The starting design is an antibody Fv modelled against an AlpA family phage regulatory protein from Hyphomicrobiaceae, or possibly one domain of it.

Target sequence: MRLDNHPPSPPPAPPPFSDLQFLSMKEVCRLTGFSRTHIYRLERAGAFPRRRKLSLNKIGFLRSEVEAWVHSRPQPDLPTEDDA

Starting design: VH: DVQLQESGPSLVKPSQTLSLTCSVTGDSITSKGWSWIRKFPGNRLEYMGYVDEEGDTAYNPSLKSRISITRDTSKNQYYLDLNSVTTEDTATYYCANDDGDYWGQGTLVTVSA VL: DIVLTQSPATLSVTPGNSVSLSCRASQSVYRALHWYQQKSHESPRLLIKYAKKLQSGIPSRFSGSGSGTDFTLSINSVETEDFGMYFCQQLFLQHSTFGGGTKLEIK

Computed backbone of the complex, before any changes:
Amino acid sequence: MRLDNHPPSPPPAPPPFSDLQFLSMKEVCRLTGFSRTHIYRLERAGAFPRRRKLSLNKIGFLRSEVEAWVHSRPQPDLPTEDDA
Amino acid sequence: DVQLQESGPSLVKPSQTLSLTCSVTGDSITSKGWSWIRKFPGNRLEYMGYVDEEGDTAYNPSLKSRISITRDTSKNQYYLDLNSVTTEDTATYYCANDDGDYWGQGTLVTVSA
Amino acid sequence: DIVLTQSPATLSVTPGNSVSLSCRASQSVYRALHWYQQKSHESPRLLIKYAKKLQSGIPSRFSGSGSGTDFTLSINSVETEDFGMYFCQQLFLQHSTFGGGTKLEIK
């Protein structure tokens, strides 16, 4: 089994089981720089990986899909704003 | 029920700052993104920008040097400041949630000497 | 920026007939496209979210279709209260843009 890079720290609160392979909405927003509203909008539009049910009351985003999505973003052409 | 209401001056002189308030009732301003949109004479709509649930903003690039959108979570209000206005900024200004479900009634702002 | 081109600019129709309004995006917006109606002296009214999702309280004669760059709002059997302006909006970018609108008027 491969664990991700977020091992539990000394604090007593146990991590949810989803932290090993899945990202919360908060983590997705932090990694992408997009607001929750924008991530939700992209998801609803078919432009972002769909959230997954982890349990009856728990959802998350598959880390591998979000990372693939990030890597698939087009690189910009030559920058123009500094030449203005 | 979520309700939005714009308030502010109806007349602003060129070169001044246009300042508007949107009062939100029926929901917390931190639960959604909120935007400003304006409608020019001739029925053209322009998206101006928004403030998100965390207080971060994104602006229309054509306005980014002149626009500021802020909020006050204790008053459940968010604000538009548009600097250095000209007569071309004459429009009806709307506040709305960013997903488009709820709109204020709009307020006409005329920029005239 | 993403440019949305709506056509036709004006559409004259006899009530009872069906119409289709076009919105074309300058790049793919996937399904991140909303449709609004705006009548004189009113705020915009959201009709369709995400290209196809009819909003609560909107008559079933309205429907949306498309994805990517080509989108259509259809009105089956136009009624007199349907006359007014129709706008599309892309929400794919964090700052969105609107189309120039289509005026639906009585023939």
């Amino acid at each position: 089994m491969r664990l991700d890079n977020h091992p539990p720290s000394p604090p007593p609160a146990p991590p949810p089981f989803s932290d090993l392979q899945f990202l919360s909405m908060k983590e997705v927003c932090r990694l992408t720089g997009f607001s929750r509203t924008h991530i939700y909008r992209l998801e609803r539009a078919g432009a972002f990986p769909r959230r997954r049910k982890l349990s009856l009351n728990k959802i998350g985003f598959l880390r591998s899909e979000v990372e693939a999505w990030v890597h698939s973003r087009p690189q910009p052409d030559l920058p123009t704003e500094d030449d203005a | 029920d979520v309700q939005l209401q714009e308030s502010g001056p109806s007349l602003v002189k060129p070169s001044q700052t246009l300042s508007l308030t949107c009062s939100v009732t029926g929901d917390s301003i931190t639960s959604k993104g909120w935007s400003w949109i304006r409608k020019f004479p001739g029925n053209r709509l322009e998206y101006m920008g928004y403030v998100d649930e965390e207080g971060d903003t994104a602006y229309n690039p054509s306005l980014k040097s002149r626009i500021s959108i802020t909020r006050d979570t204790s008053k459940n209000q968010y604000y538009l400041d548009l600097n250095s206005v000209t007569t071309e900024d004459t429009a009806t200004y709307y506040c709305a949630n960013d997903d488009g479900d709820y709109w204020g009634q709009g307020t006409l702002v005329t920029v005239s000497a | 920026d993403i440019v949305l081109t709506q056509s036709p600019a004006t559409l004259s129709v006899t009530p009872g007939n069906s119409v289709s309004l076009s919105c074309r995006a300058s790049q793919s917006v996937y399904r991140a496209l909303h449709w609004y109606q705006q009548k004189s002296h009113e705020s915009p009214r959201l009709l369709i979210k995400y290209a196809k999702k009819l909003q609560s309280g909107i008559p079933s004669r309205f429907s949306g279709s498309g994805s990517g760059t080509d989108f259509t709002l259809s009105i089956n059997s136009v009624e007199t209260e349907d006359f007014g302006m129709y706008f599309c909006q892309q929400l794919f970018l964090q700052h969105s843009t609107f189309g120039g609108g289509t005026k639906l008027e009585i023939k």

Nothing here is measured: the structures are computed, and each effect on binding reflects how a structure prediction model rates the interface. Numbering runs sequentially along each chain.

The Fv sits on an arginine-rich helical stretch of the target, R36 to A45, and its flanking loops. Heavy-chain CDR-H2 covers target S35 to T37, while acidic CDR-H3 pairs with target R41. The light-chain loops reach from target F34 and H38 across to L42, R44, A45 and A47.

## Trial 1: heavy-chain 53

Heavy-chain E53→D shortens a CDR-H2 glutamate that lies against target R36 and T37 and hydrogen-bonds to T37. The variant is predicted to keep about the same affinity, and the working design stays unchanged. Aspartate gives up T37 but forms a salt bridge with R36, plausibly an even exchange.

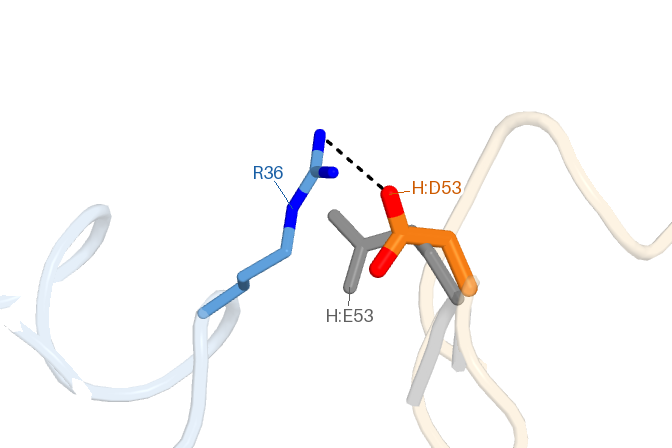
Heavy-chain E53→D beside target R36, with the old binder laid onto the new pose, the old side chain gray, the new one orange and target residues blue. Here and below, any dashes link polar atoms that lie close in one sampled model; the discussion ignores those that don't recur across predictions.

## Trial 2: light-chain 94

Light-chain Q94→E puts a charge on a CDR-L3 residue resting against target F34 and H38. If it goes ahead, the working design is expected to be roughly matched as a binder, so it is set aside. Glutamate keeps H38, leaves F34 and hydrogen-bonds to target R41 through its backbone. Losses elsewhere, including the salt bridge from heavy-chain D99 to R41, may cancel any benefit.

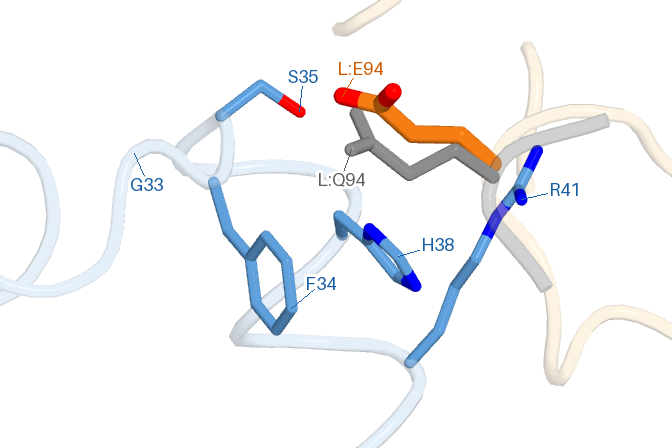
Light-chain Q94→E with target F34, H38 and R41.

## Trial 3: light-chain 50, 91 and 92

The light-chain replacements are Y50→I, L91→T and F92→Y. Y50 lies across target R41, R44 and A45, L91 leans on R41, and F92 covers L42 and A47. Probably, these leave the binder holding the target less tightly, and they are dropped. No reliable pose emerges to explain this, though two smaller side chains may leave R41 poorly enclosed.

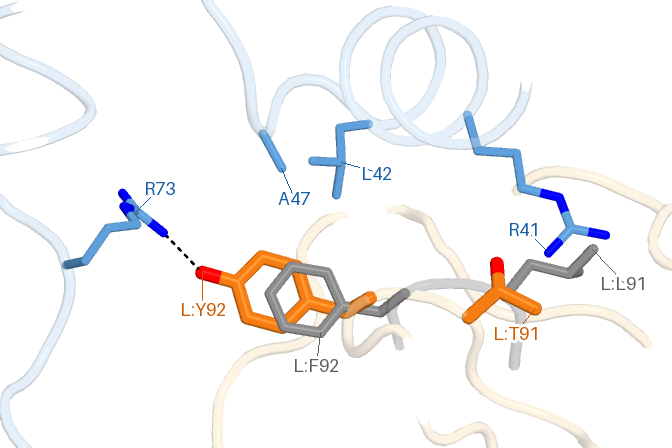
Light-chain F92→Y and L91→T with target R41, L42, A47 and R73.

## Trial 4: heavy-chain 53, light-chain 32 and 93

Heavy-chain E53→L comes with light-chain A32→I and L93→S. The glutamate contacts target R36 and T37, while the alanine and leucine only graze target A45 and H38, respectively. The variant loses predicted affinity and is discarded. Its placement is too uncertain to read contacts from. Lost hydrogen bonding or crowding by isoleucine could contribute, but neither is isolated.

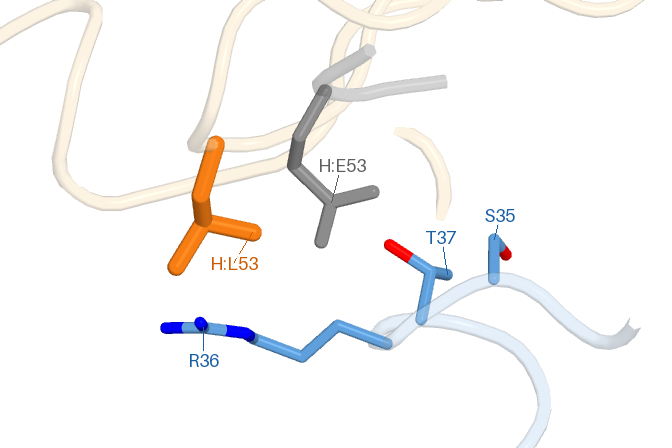
Heavy-chain E53→L with target S35, R36 and T37.

## Trial 5: light-chain 92

Light-chain F92→I removes the ring over target L42 and A47, at a residue whose backbone hydrogen-bonds to target H38. With this replacement, the model expects binding about level with the working design, which stays. Isoleucine retains H38 and L42 but loses A47, suggesting that a nonpolar contact with L42 matters more than the ring itself.

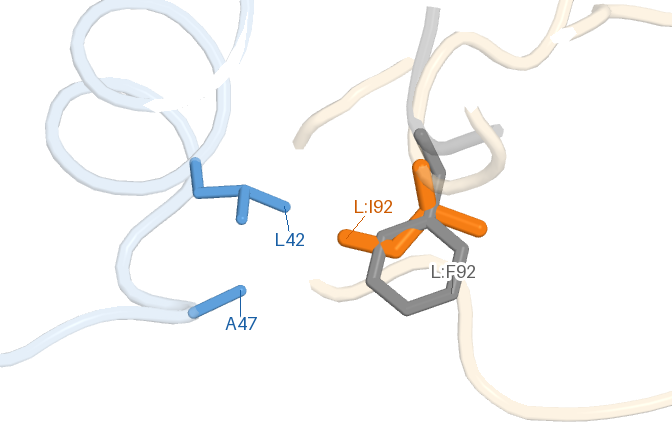
Light-chain F92→I with target L42 and A47.

## Trial 6: heavy-chain 33, light-chain 31 and 94

Heavy-chain G33→A adds a methyl group where glycine scarcely reaches target T37. Light-chain R31→K changes a residue bonded to the backbone of target R44 and A45, and light-chain Q94→D changes the neighbor of target F34 and H38. Together they are predicted to leave the binder gripping more tightly, and all three enter the working design.

Alanine now rests on T37, lysine keeps A45, and aspartate keeps H38. Heavy-chain Y50 settles against target T37 and R41, and heavy-chain Y47 hydrogen-bonds to R41, although heavy-chain E53 loses its bonds to T37. Closer packing and more negative charge near a basic helix may both help, but the credit cannot be divided.

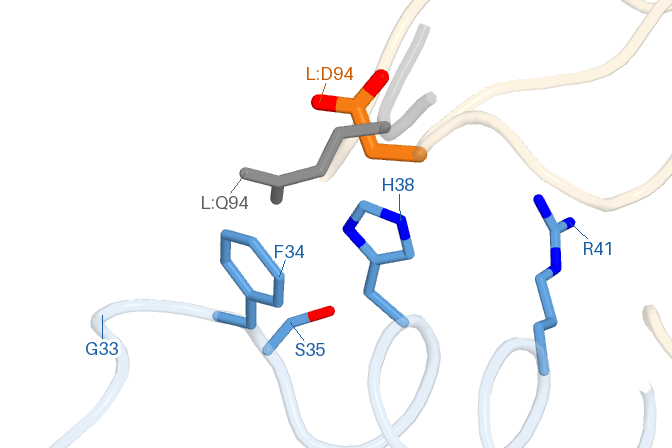
Light-chain Q94→D with target F34, S35, H38 and R41.

## Trial 7: light-chain 92 and 93

Light-chain F92→Y adds a hydroxyl to the ring on target L42 and A47, and light-chain L93→E changes a residue whose backbone bonds to target R41. The variant gains computed affinity and becomes the working design. Tyrosine holds H38 and L42, and glutamate keeps the backbone bond. No new contact explains the gain, though general attraction between the added acid and the target's arginines is plausible.

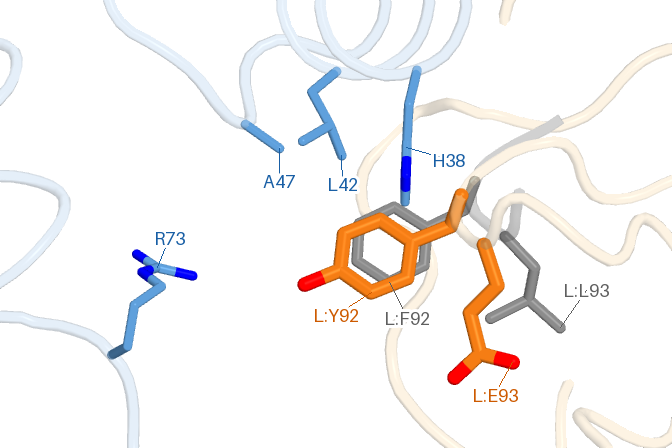
Light-chain F92→Y and L93→E with target H38, L42, A47 and R73.

## Trial 8: heavy-chain 50, light-chain 31 and 94

Heavy-chain Y50→L joins light-chain K31→W and D94→T. The tyrosine hydrogen-bonds to target S35 and leans on T37, the lysine sits on target A45, and the aspartate bonds to target H38 and R41. If these go ahead, the working design is predicted to be by far the better binder, so it stands. The model cannot place the variant with confidence. Losing the tyrosine, removing an acid and adding a bulky indole are all possible causes.

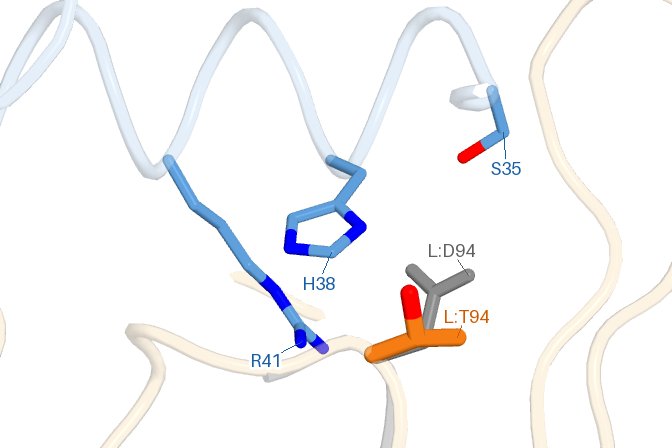
Light-chain D94→T with target S35, H38 and R41, the variant laid onto the earlier design's pose.

## Trial 9: heavy-chain 54

Heavy-chain E54→D shortens a CDR-H2 acid that only brushes target K26 and R36. By the model's estimate, this leaves the Fv binding more tightly, and it is carried forward. Aspartate lies against R36 and takes over the salt bridge that heavy-chain E53 makes by this stage, while heavy-chain D52 regains a hydrogen bond to target T37. Since the charge is unchanged, the likely benefit is a better positioned, less flexible carboxylate.

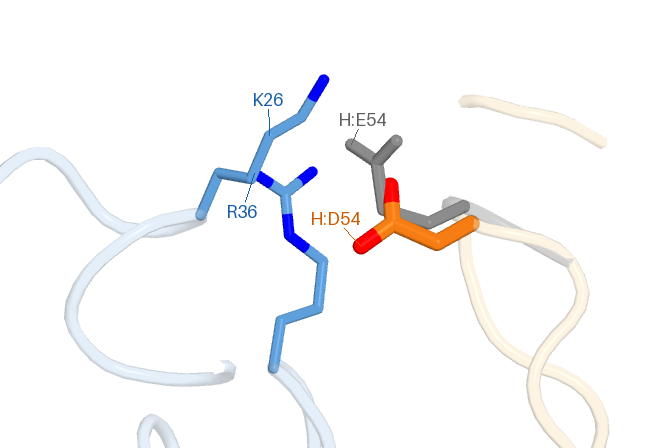
Heavy-chain E54→D with target K26 and R36.

## Trial 10: heavy-chain 53 and 99

Heavy-chain E53→Q neutralizes a residue resting on target R36, and heavy-chain D99→E lengthens a CDR-H3 acid hydrogen-bonded to target Y40. The variant roughly keeps its modelled affinity and is not adopted. Glutamine still touches R36, while glutamate trades the Y40 bond for packing. The charge at heavy-chain 53 may be dispensable now that its neighbor pairs with R36.

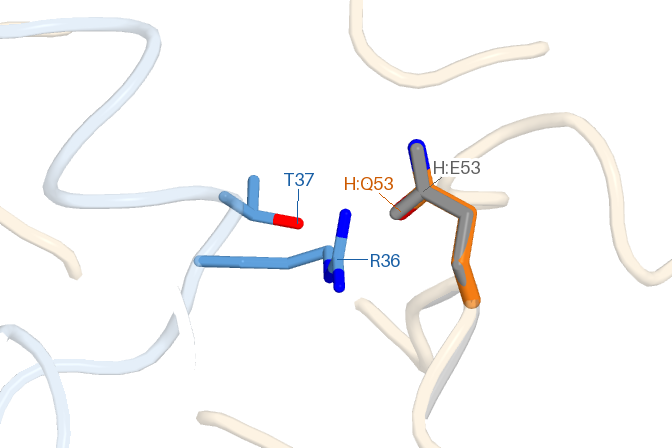
Heavy-chain E53→Q with target R36 and T37.

## Trial 11: heavy-chain 99

Heavy-chain D99→E is now tried alone, again replacing the hydrogen-bond partner of target Y40. The working design is expected to be about equalled as a binder, and it remains. Packing against Y40 again replaces the bond, apparently at similar value. This also suggests that the previous trial hides no large opposing effects.

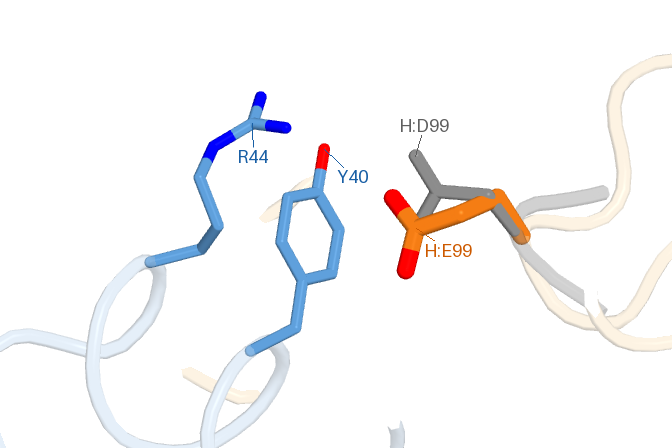
Heavy-chain D99→E with target Y40 and R44.

## Trial 12: light-chain 30

Light-chain Y30→F takes the hydroxyl off a CDR-L1 ring lying on target A45 and A47. The prediction leaves the Fv binding about as tightly, and tyrosine is retained. Phenylalanine covers the same two alanines, so the ring seems to supply what this small nonpolar patch needs.

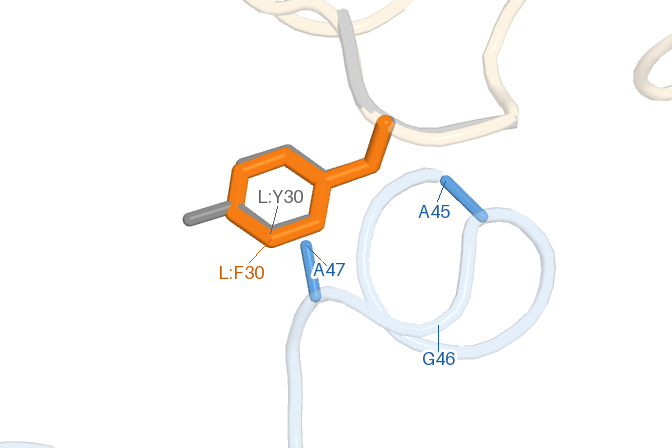
Light-chain Y30→F with target A45, G46 and A47.

## Trial 13: heavy-chain 53 and 99, light-chain 53

Heavy-chain E53→Q and D99→E, at the contacts with target R36 and Y40, return alongside light-chain K53→E. That CDR-L2 lysine holds its positive charge close to target R44. The variant gains predicted affinity, and all three replacements join the working design.

Light-chain E53 and heavy-chain E99 both form salt bridges with R44, and E99 also packs against and hydrogen-bonds to Y40. The heavy-chain pair changes little in trial 10, so the charge reversal appears decisive, probably by turning repulsion into attraction. Whether it would suffice alone is untested.

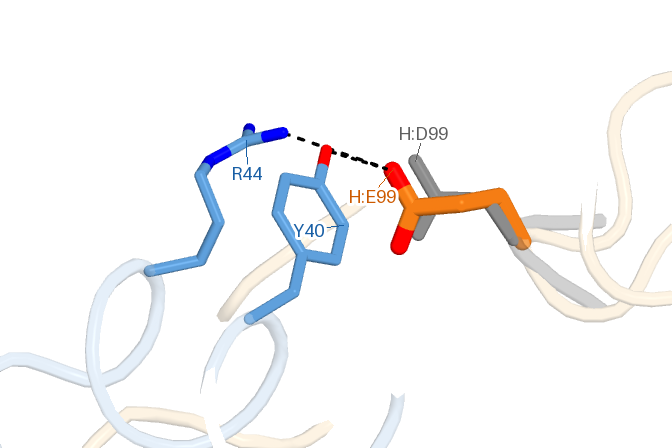
Heavy-chain D99→E beside target Y40 and R44.

## Trial 14: light-chain 92

Light-chain Y92→E puts an acid in place of the ring that currently covers target L42 and A47. If it goes ahead, the working design is computed to be much the better binder, so tyrosine stays. Glutamate keeps the backbone bond to target H38 and touches L42, but loses A47. Isoleucine also loses A47 in trial 5, with little effect, so the likelier problem is the cost of holding a charge against a nonpolar patch.

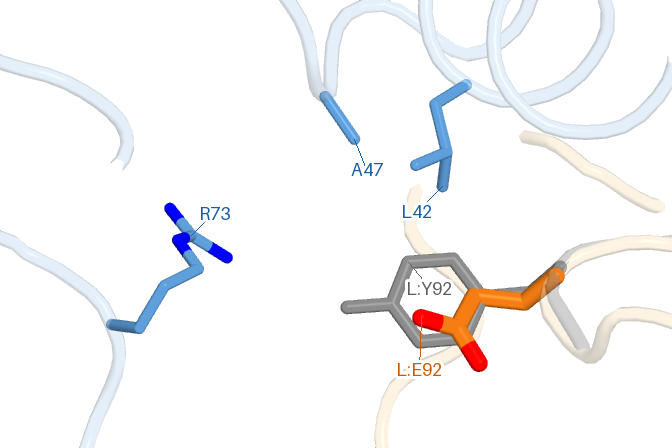
Light-chain Y92→E with target L42, A47 and R73.

## Trial 15: heavy-chain 99, light-chain 32 and 91

Heavy-chain E99→V accompanies light-chain A32→I and L91→Q. The glutamate engages target Y40 and R44, the alanine just reaches target A45, and the leucine lies along target R41. These are predicted to leave the Fv binding far less tightly, and none is kept. Without a trustworthy pose, the cause stays open. Valine cannot form a salt bridge, isoleucine may crowd A45, and glutamine offers less nonpolar surface.

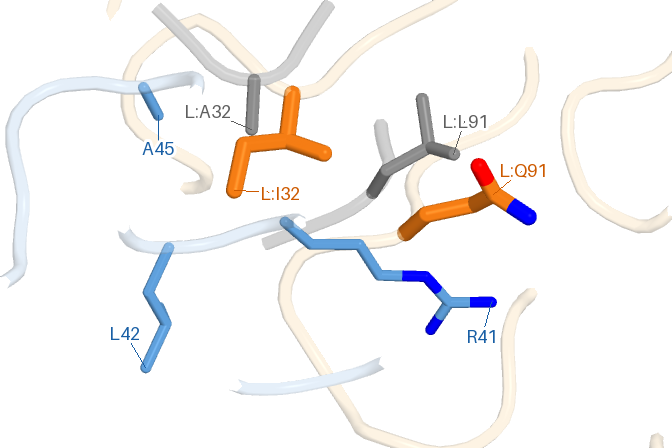
Light-chain A32→I and L91→Q with target R41, L42 and A45.

## Trial 16: heavy-chain 52 and 56, light-chain 94

Heavy-chain D52→S and D56→S come with light-chain D94→K. D52 hydrogen-bonds to target T37, D56 skims target S35, and D94 contacts target H38 and R41. The variant suffers a large loss of predicted affinity and is discarded.

Heavy-chain S52 preserves the T37 bonds and light-chain K94 still meets H38 and R41, but heavy-chain D54 loses target R36 and heavy-chain E99 loses its hydrogen bond to target Y40. Removing three acids and adding a base probably suits this basic surface poorly, though no single replacement can be blamed.

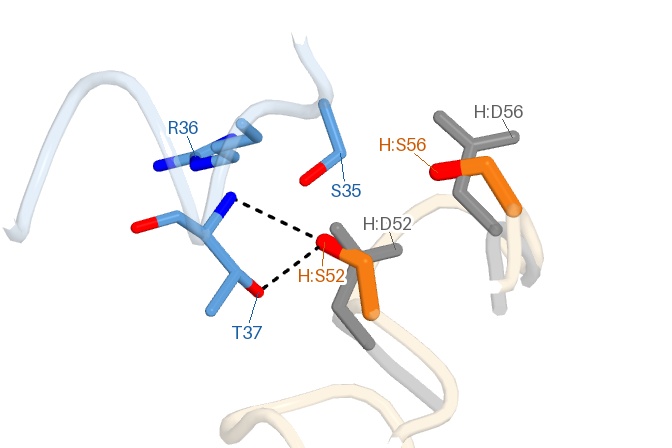
Heavy-chain D52→S and D56→S with target S35, R36 and T37.

## The resulting design and what the target wants

The best design overall comes from trial 13. It carries heavy-chain G33→A, E53→Q, E54→D and D99→E, and light-chain R31→K, K53→E, F92→Y, L93→E and Q94→D. It is predicted to bind far better than the start, with moderate confidence in the modelled interface.

Final design: VH: DVQLQESGPSLVKPSQTLSLTCSVTGDSITSKAWSWIRKFPGNRLEYMGYVDQDGDTAYNPSLKSRISITRDTSKNQYYLDLNSVTTEDTATYYCANDEGDYWGQGTLVTVSA VL: DIVLTQSPATLSVTPGNSVSLSCRASQSVYKALHWYQQKSHESPRLLIKYAKELQSGIPSRFSGSGSGTDFTLSINSVETEDFGMYFCQQLYEDHSTFGGGTKLEIK

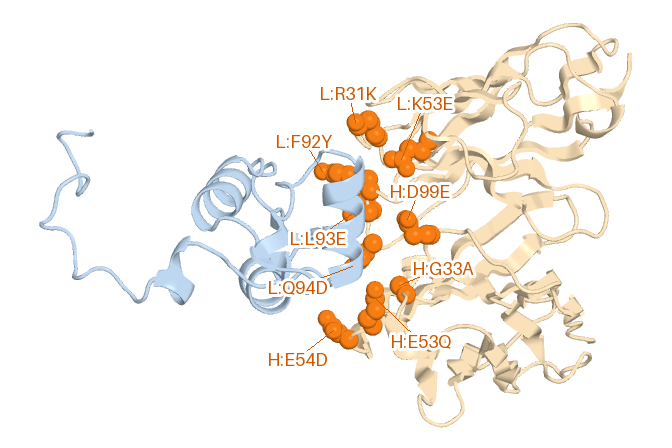
The whole final complex, with the target pale blue, the binder pale orange and side chains that differ from the start as orange spheres.

The predictions favor well-placed acids at three target arginines: heavy-chain D54 at R36, heavy-chain D98 at R41, and heavy-chain E99 with light-chain E53 at R44. Side-chain length can matter, as aspartate is preferred to glutamate at heavy-chain 54. Target R41 is further enclosed by heavy-chain Y47 and Y50, light-chain L91, and the backbone of light-chain E93 and D94.

Around target T37, the favored arrangement combines small heavy-chain A33, the ring of heavy-chain Y50 and hydrogen bonds from heavy-chain D52. The target's L42, A45 and A47 patch calls for nonpolar surface: a ring at light-chain 30, and an aromatic or aliphatic side chain at light-chain 92.

The predictions disfavor an acid at light-chain 92, a positive charge beside target R44 and a broad loss of negative charge. Enlarging light-chain A32, making light-chain L91 polar or replacing Y50 on either chain also warrants caution, although that evidence comes only from combined replacements.